# Reading a minibinder's interface with an archaeal gamma-glutamylcyclotransferase

Let's begin with a histidine. It sits in a loop of our target, the gamma-glutamylcyclotransferase of a Nitrososphaeria archaeon, and the third and fourth helices of an 89-residue minibinder gather around it.

Here is the target: MSKSRVSIGLSLSEVWFFAYGWALDKSLLKKVIGECGEPRRAILHGYRLVFDVFSPSWRGGVANIVEDVDSVVYGAVYKIDQNQLIRLDEAVGVPHIFSRRKVNVMVEGIGNLESVTYISTSERKRWIKPSEQYLSAFLRGLKQLKYEDHVTQKIKKIALGEI

And here is the starting binder: MIKELKEAIKELKELLKNAGKMTNEEVFERGAQIGKEVAELMGDGFLYKLLEDIAKAMLSKKIQKYVIESMIDVVENLLKVEKKREARQ

Here is the predicted structure of the unmutated complex.
Amino acid sequence: MSKSRVSIGLSLSEVWFFAYGWALDKSLLKKVIGECGEPRRAILHGYRLVFDVFSPSWRGGVANIVEDVDSVVYGAVYKIDQNQLIRLDEAVGVPHIFSRRKVNVMVEGIGNLESVTYISTSERKRWIKPSEQYLSAFLRGLKQLKYEDHVTQKIKKIALGEI
Amino acid sequence: MIKELKEAIKELKELLKNAGKMTNEEVFERGAQIGKEVAELMGDGFLYKLLEDIAKAMLSKKIQKYVIESMIDVVENLLKVEKKREARQ
């Protein structure tokens, strides 16, 4: 008797999506990609969270990640299908504002997994303050995932340009 | 295509430089014109919508600088991709 590989793996059409920023808020993510499974907390090593991308739809800065060997990004993975991935592409302005990237993340209860995430196409690097609505969604998502206060406090400081 | 994208970037940088002397409506109209020309050049319906949305945000003086820079960034990425395509030929 063998275990089903579907219980912890992917079908041929599925990918792991590593979410950070607004996509951590379950309600907002559902509006964009429809019903999706429960997330698992995940950490991306070697990247630092910044607010250096302007979003026309949020009318302010949005989260991005940049390489930084000594840093981590706290987020979550979702198992999603190709149609949901296309909807995410559209929501974040692929390929003009963000592009898909493959990253390896440490997933709670699973270990290292290759995932798809979104990283800015722009080389312009400066802080852009996010809207209150964007920051609220990001913080709400972190709280829904039960991240500790030091994680949410760090995001607040980054959003305010303090670090 | 490279020449036209370079010209659009030049025009957007000039818009950024001059925006302080223009009304918000003048900035929007100019940005929208440039964005439309780029989208027509590329033949991409999604790009039409994206650049139109960026241009509309130029009506807000508070964020106008960031908005113009965002349009420049989009067109610069288009130029980068086109240069890469031509280099492979």

The histidine is the target's H96. Elsewhere in the site, the target offers a nonpolar patch at F54 and P56, and a polar, charged loop from T121 to R126. All structures and binding changes here are computed rather than measured, reflecting how a predictive model judges each variant's interface. Each mutant is built on, and compared with, the best design so far, which I call the working design.

## E69L

We start with E69L, which ranks far worse than the starting design. E69, on the binder's fourth helix, lies against the target's R124 and forms a salt bridge with its R126. Leucine has no charge to offer these arginines, and the model can no longer place the binder with confidence. The lost charge pair is a likely cause.

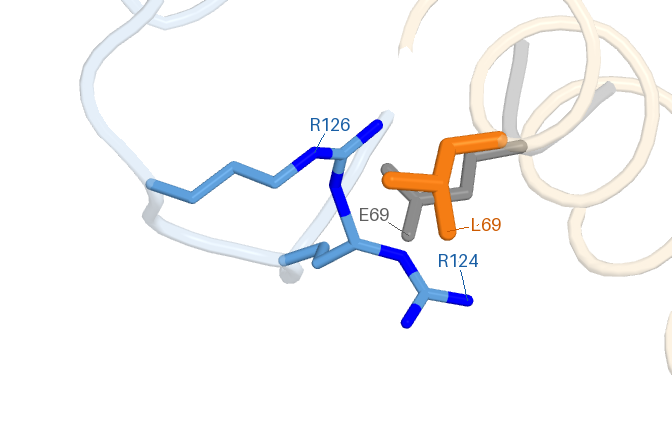
E69L beside the target's R124 and R126, with the old side chain in gray, the new one in orange and target residues in blue. Dashes in these pictures mark polar contacts in a single prediction; the description keeps to bonds found in a majority of the models.

## V74A

V74A is predicted to diminish binding sharply. The valine, also on the fourth helix, rests against the target's H96, whereas the alanine mutant has no reliable docked position. Trimming two methyl groups probably takes away support for the histidine ring.

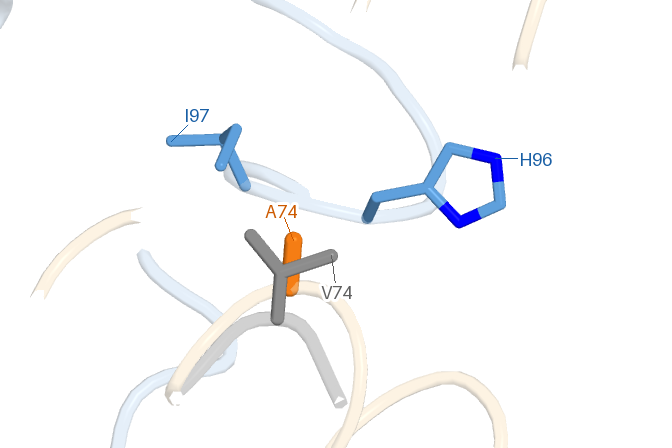
The binder's V74A edit, with the target's H96 and I97.

## F46Q/L47F

Over on the third helix, the double mutant F46Q/L47F ranks worse. Both original residues touch the target's H96. The new F47 still does, but Q46 makes no lasting contact, and the binder's S70 loses touch with the target's F54. Trading an aromatic ring for a polar amide may be the cost, although we cannot separate the two edits.

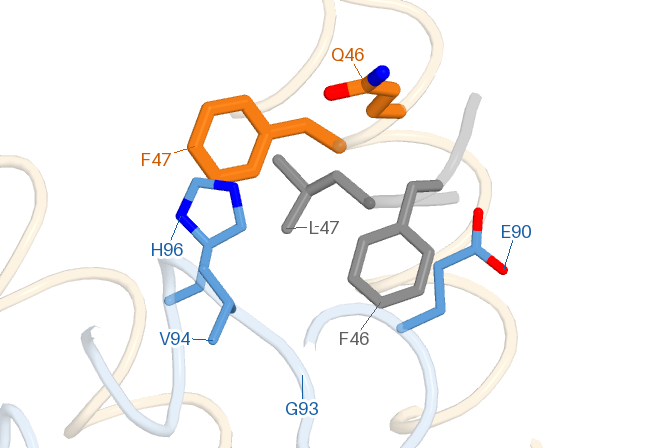
F46Q/L47F near the target's E90, G93, V94 and H96.

## E69Q

With E69Q, the design ranks far worse. Glutamine keeps nearly the shape of glutamate and can still hydrogen-bond, but it cannot form the salt bridge to the target's R126, and the binder's placement becomes uncertain. Taken with E69L, this suggests that the negative charge itself matters.

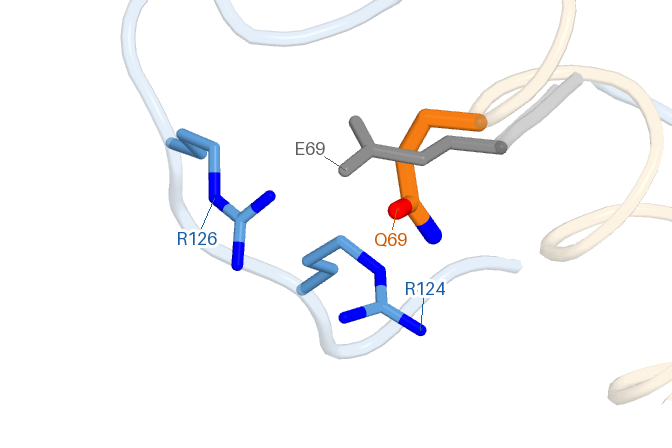
E69Q shown with R124 and R126 of the target.

## V74Y

V74Y also ranks far worse. Where valine fits against the target's H96, tyrosine yields no dependable complex. Since a smaller and a much larger side chain both fare badly, I infer a snug space suited to something of valine's size.

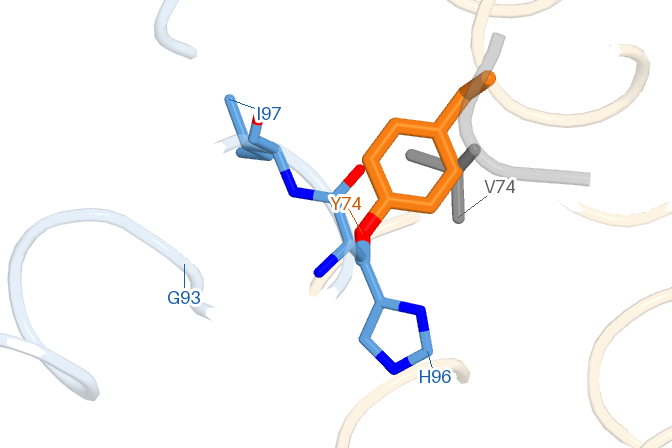
V74Y alongside the target's G93, H96 and I97.

## K80S

K80S is predicted to diminish binding, though less severely. The lysine reaches from the fourth helix to form a salt bridge with the target's E123. Serine is short and neutral, so it presumably cannot span that gap, and the model is unsure where this mutant sits. Our working design is still the starting sequence.

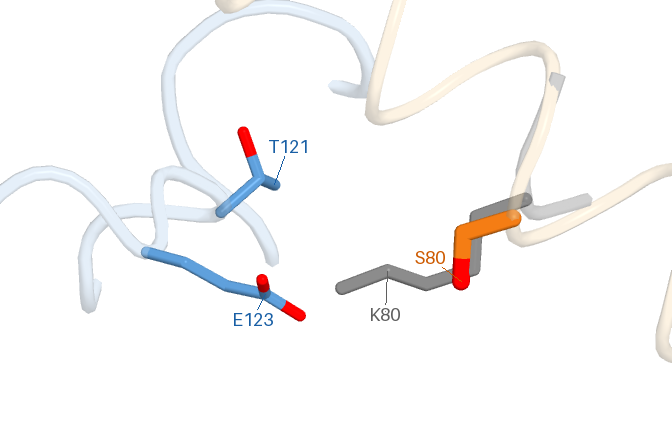
K80S with the target's T121 and E123.

## L50I/I63A

The pair L50I/I63A ranks better. On the third helix, L50 touches the target's H96, while isoleucine, which branches closer to the backbone, meets both H96 and I97. On the fourth helix, I63 leans on the target's F54 and R59, and alanine gives up those contacts.

Elsewhere, the binder's D44 gains a hydrogen bond to the target's H96, and its A57 meets the target's F54. The helices may be settling differently, but neither edit can take the credit alone. Both enter the working design.

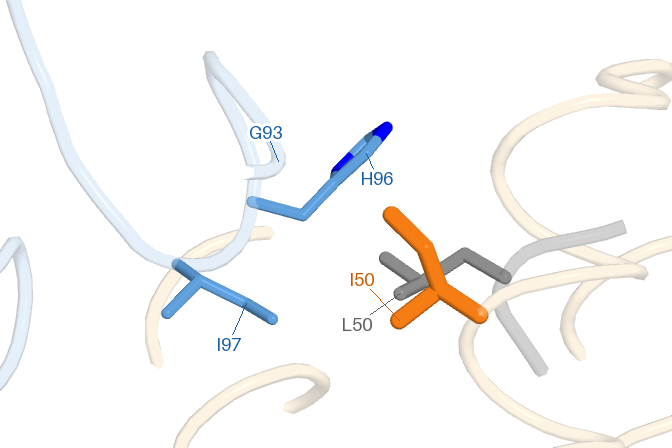
L50I among the target's G93, H96 and I97.

## F46Y/D53F

Against this new working design, F46Y/D53F ranks far worse. Both positions are on the third helix, where F46 now lies against the target's E90, G93 and H96, and D53 against its P56. The mutant has no trustworthy placement. The added hydroxyl could be hard to accommodate, or the new ring could crowd the proline, and this pair cannot tell us which.

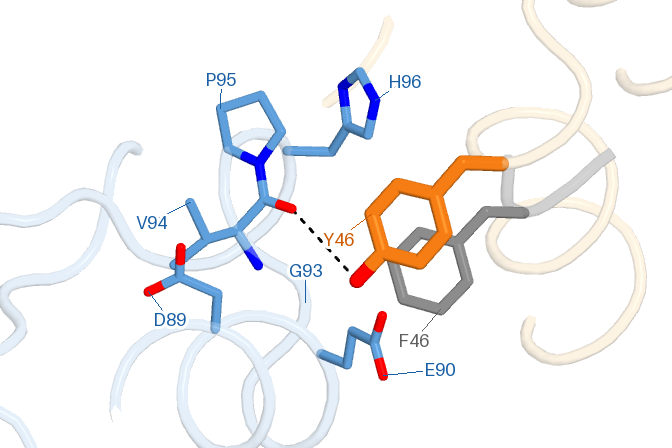
F46Y beside the target's E90, G93, H96 and neighboring residues.

## S70T/N77R

S70T/N77R is predicted to diminish binding greatly. On the working design's fourth helix, S70 hydrogen-bonds to the target's R126, and N77 just grazes its P95 and T121. With threonine and arginine, the model cannot settle on a complex. Both edits add bulk, so crowding is plausible at either position.

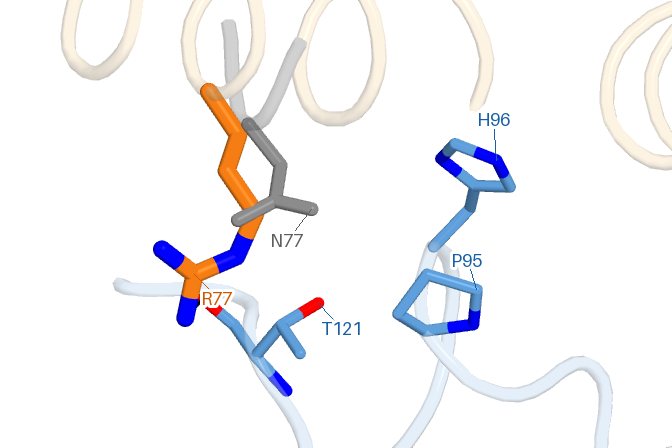
N77R with the target's P95, H96 and T121.

## E69W/N77S

Next comes E69W/N77S, and it ranks far worse. Tryptophan removes the acid that pairs with the target's R126, serine shortens the side chain near its P95 and T121, and the docking becomes unreliable. This agrees with the other uncharged replacements of E69, though N77S may contribute.

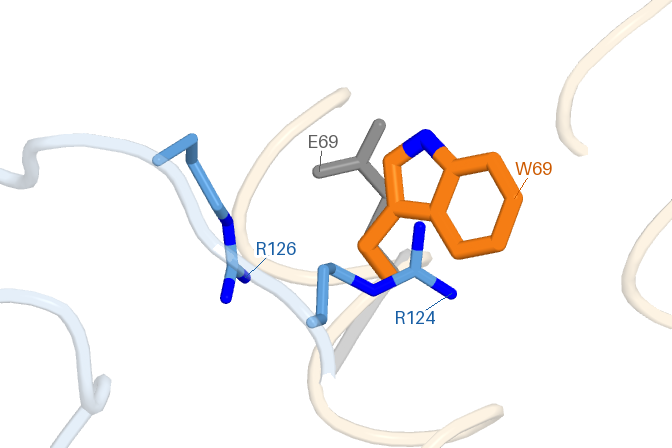
E69W, laid onto the earlier design's pose, with the target's R124 and R126.

## D73L

On its own, D73L is predicted to diminish binding steeply. This fourth-helix aspartate nestles against the target's S122 and R124, hydrogen-bonding to the serine and forming a salt bridge with the arginine. Leucine branches similarly but can make neither bond, and no convincing complex emerges. The loop appears to need a polar partner here, probably an acidic one.

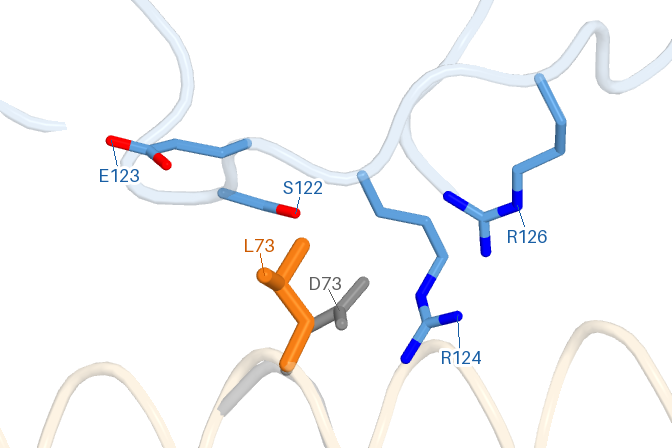
D73L, overlaid on the earlier design's pose, with the target's S122, E123, R124 and R126.

## N77L

The single edit N77L ranks far worse. The binder's asparagine only brushes the target's P95 and T121 in this working design, yet with leucine the whole placement is in doubt. Such light contacts do not explain so large an effect.

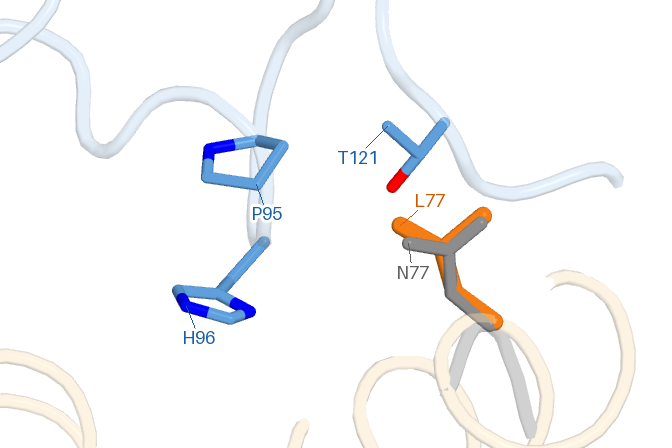
N77L, placed on the earlier design's pose, near the target's P95, H96 and T121.

## K80R

K80R is predicted to boost binding. In the working design, the lysine now hardly reaches the target's E123. Arginine lies along that glutamate, forms a salt bridge with it, and donates a hydrogen bond to the backbone of the target's T121. Its longer reach and broad guanidinium group probably let it serve both partners, which also fits the poorer showing of serine. We carry K80R forward.

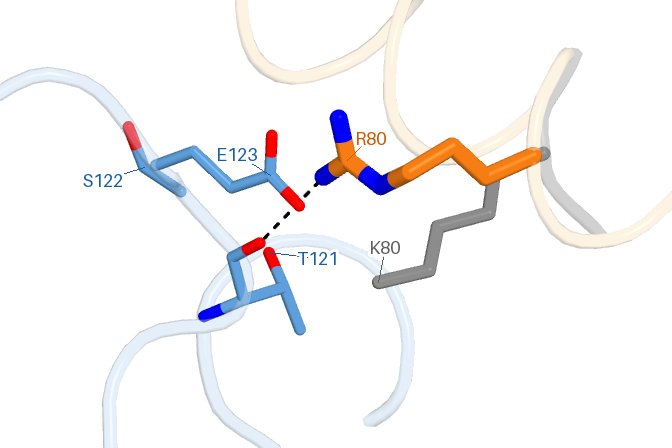
K80R beside the target's T121, S122 and E123.

## Y66G/D73W

Y66G/D73W ranks far worse. Before the edits, the binder's Y66 rests on the target's I128, while D73 hydrogen-bonds to its S122 and pairs with both R124 and R126. Afterward, the model finds no secure arrangement. Glycine removes a ring and tends to destabilize helices, and tryptophan puts bulk where a small acid was. Either could be enough.

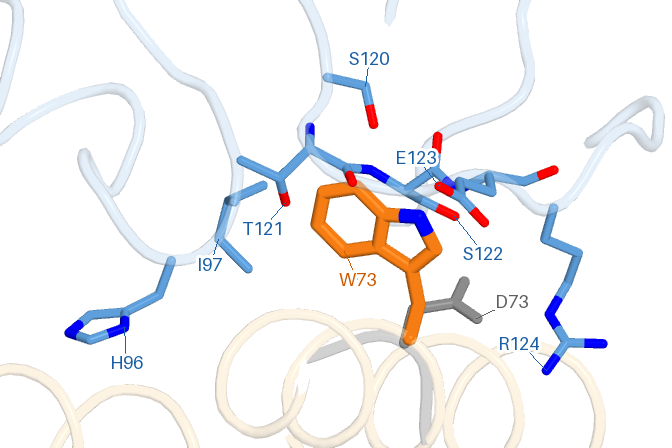
D73W, laid onto the earlier design's pose, with the target's H96, I97 and S120 through R124.

## N77L with R80 in place

Made on the working design that carries R80, N77L is predicted to diminish binding by a wide margin. Here the binder's asparagine touches the target's T121 and hydrogen-bonds to the backbone of its P95, a bond also present in the starting design. Leucine cannot make it and again leaves the docking uncertain. Both results suggest that a polar side chain suits this spot, even though the bond does not appear in every model.

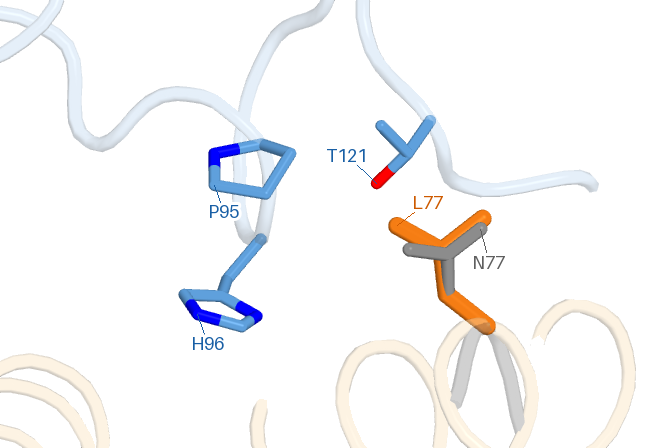
N77L, superimposed on the earlier design's pose, with P95, H96 and T121 of the target.

## I72N

I72N leaves the ranking essentially unchanged. Isoleucine and asparagine alike only skim the target's R124, so this fourth-helix position seems too peripheral for the swap to matter. The working design keeps I72.

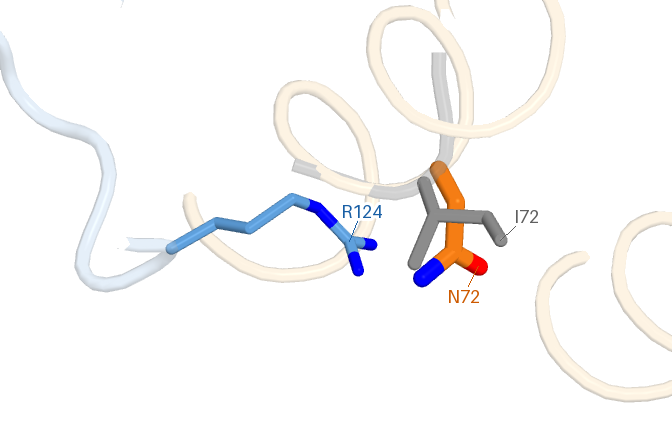
I72N next to the target's R124.

## V67A

V67A ranks far better. The valine, on the fourth helix, presses against the target's F54, whereas alanine scarcely touches it. Meanwhile the binder's A63 and S70, about a turn away on either side, both come into contact with that ring. My reading is that valine acts as a spacer, and that a smaller side chain lets the helix lie closer. V67A joins the working design.

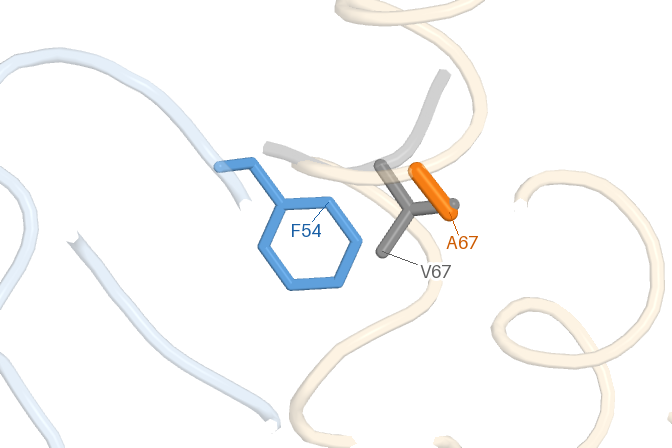
V67A with the target's F54.

## I54F

With I54F, predicted binding stays about level. The binder's I54, on the third helix, touches the target's P56. Phenylalanine keeps that contact and also reaches the target's own F54 and I97, but the binder's S70 loses its contact with the target's F54. The gains and the loss may cancel, and the working design keeps isoleucine.

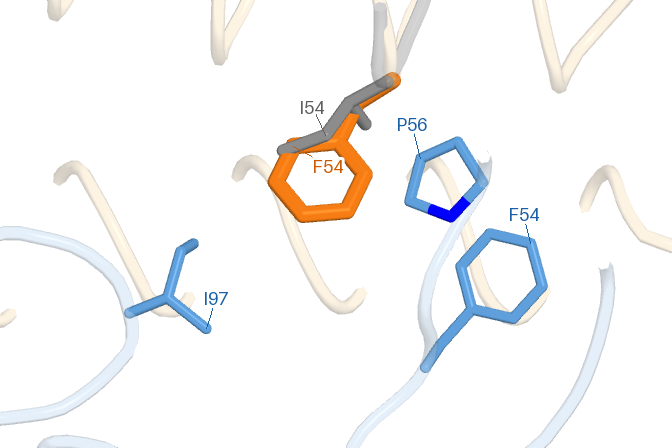
The binder's I54F edit among the target's F54, P56 and I97.

## L50I/I63A/V67A/K80R

The best design overall carries L50I/I63A/V67A/K80R. It ranks far better than the start, and its interface is predicted with confidence.

Here is its sequence: MIKELKEAIKELKELLKNAGKMTNEEVFERGAQIGKEVAELMGDGFLYKILEDIAKAMLSKKAQKYAIESMIDVVENLLRVEKKREARQ

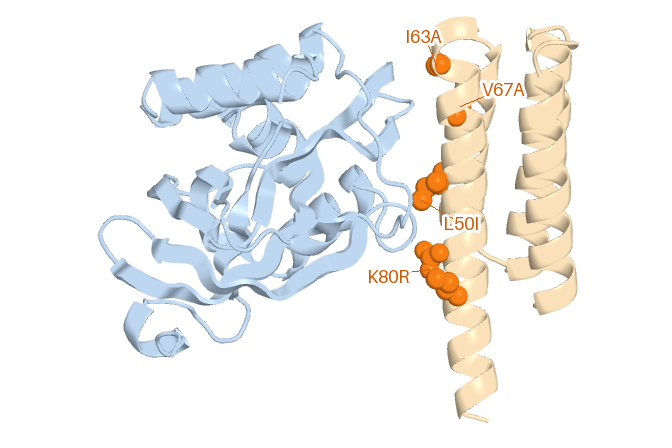
The whole final complex, with the target in pale blue, the binder in pale orange and the side chains that differ from the start as orange spheres.

So what does this target want from a binder? Around the target's H96, the predictions favor closely fitted nonpolar side chains. The binder's L47 and I50 touch the histidine, F46 covers the target's nearby E90 and G93, and D44 adds a hydrogen bond to H96. Valine is favored over alanine or tyrosine at binder position 74, although it is not among the final model's direct contacts.

Along the target's charged loop, the predictions favor complementary charges: acids at binder positions 69 and 73 for the target's R126 and R124, and arginine at 80 for its E123 and the backbone of T121. Between them, position 77 does best with its polar asparagine.

Over the target's F54, they favor a low surface, formed by the binder's A57, A63, A67 and S70, with Y66 alongside reaching the target's I128. Only at position 67 is the benefit of a small side chain isolated, and a larger ring at binder position 54 brings no clear gain. The things to avoid, on these predictions, are neutralizing the charges that face the loop, putting leucine in place of its polar partners, and adding bulk back at position 67.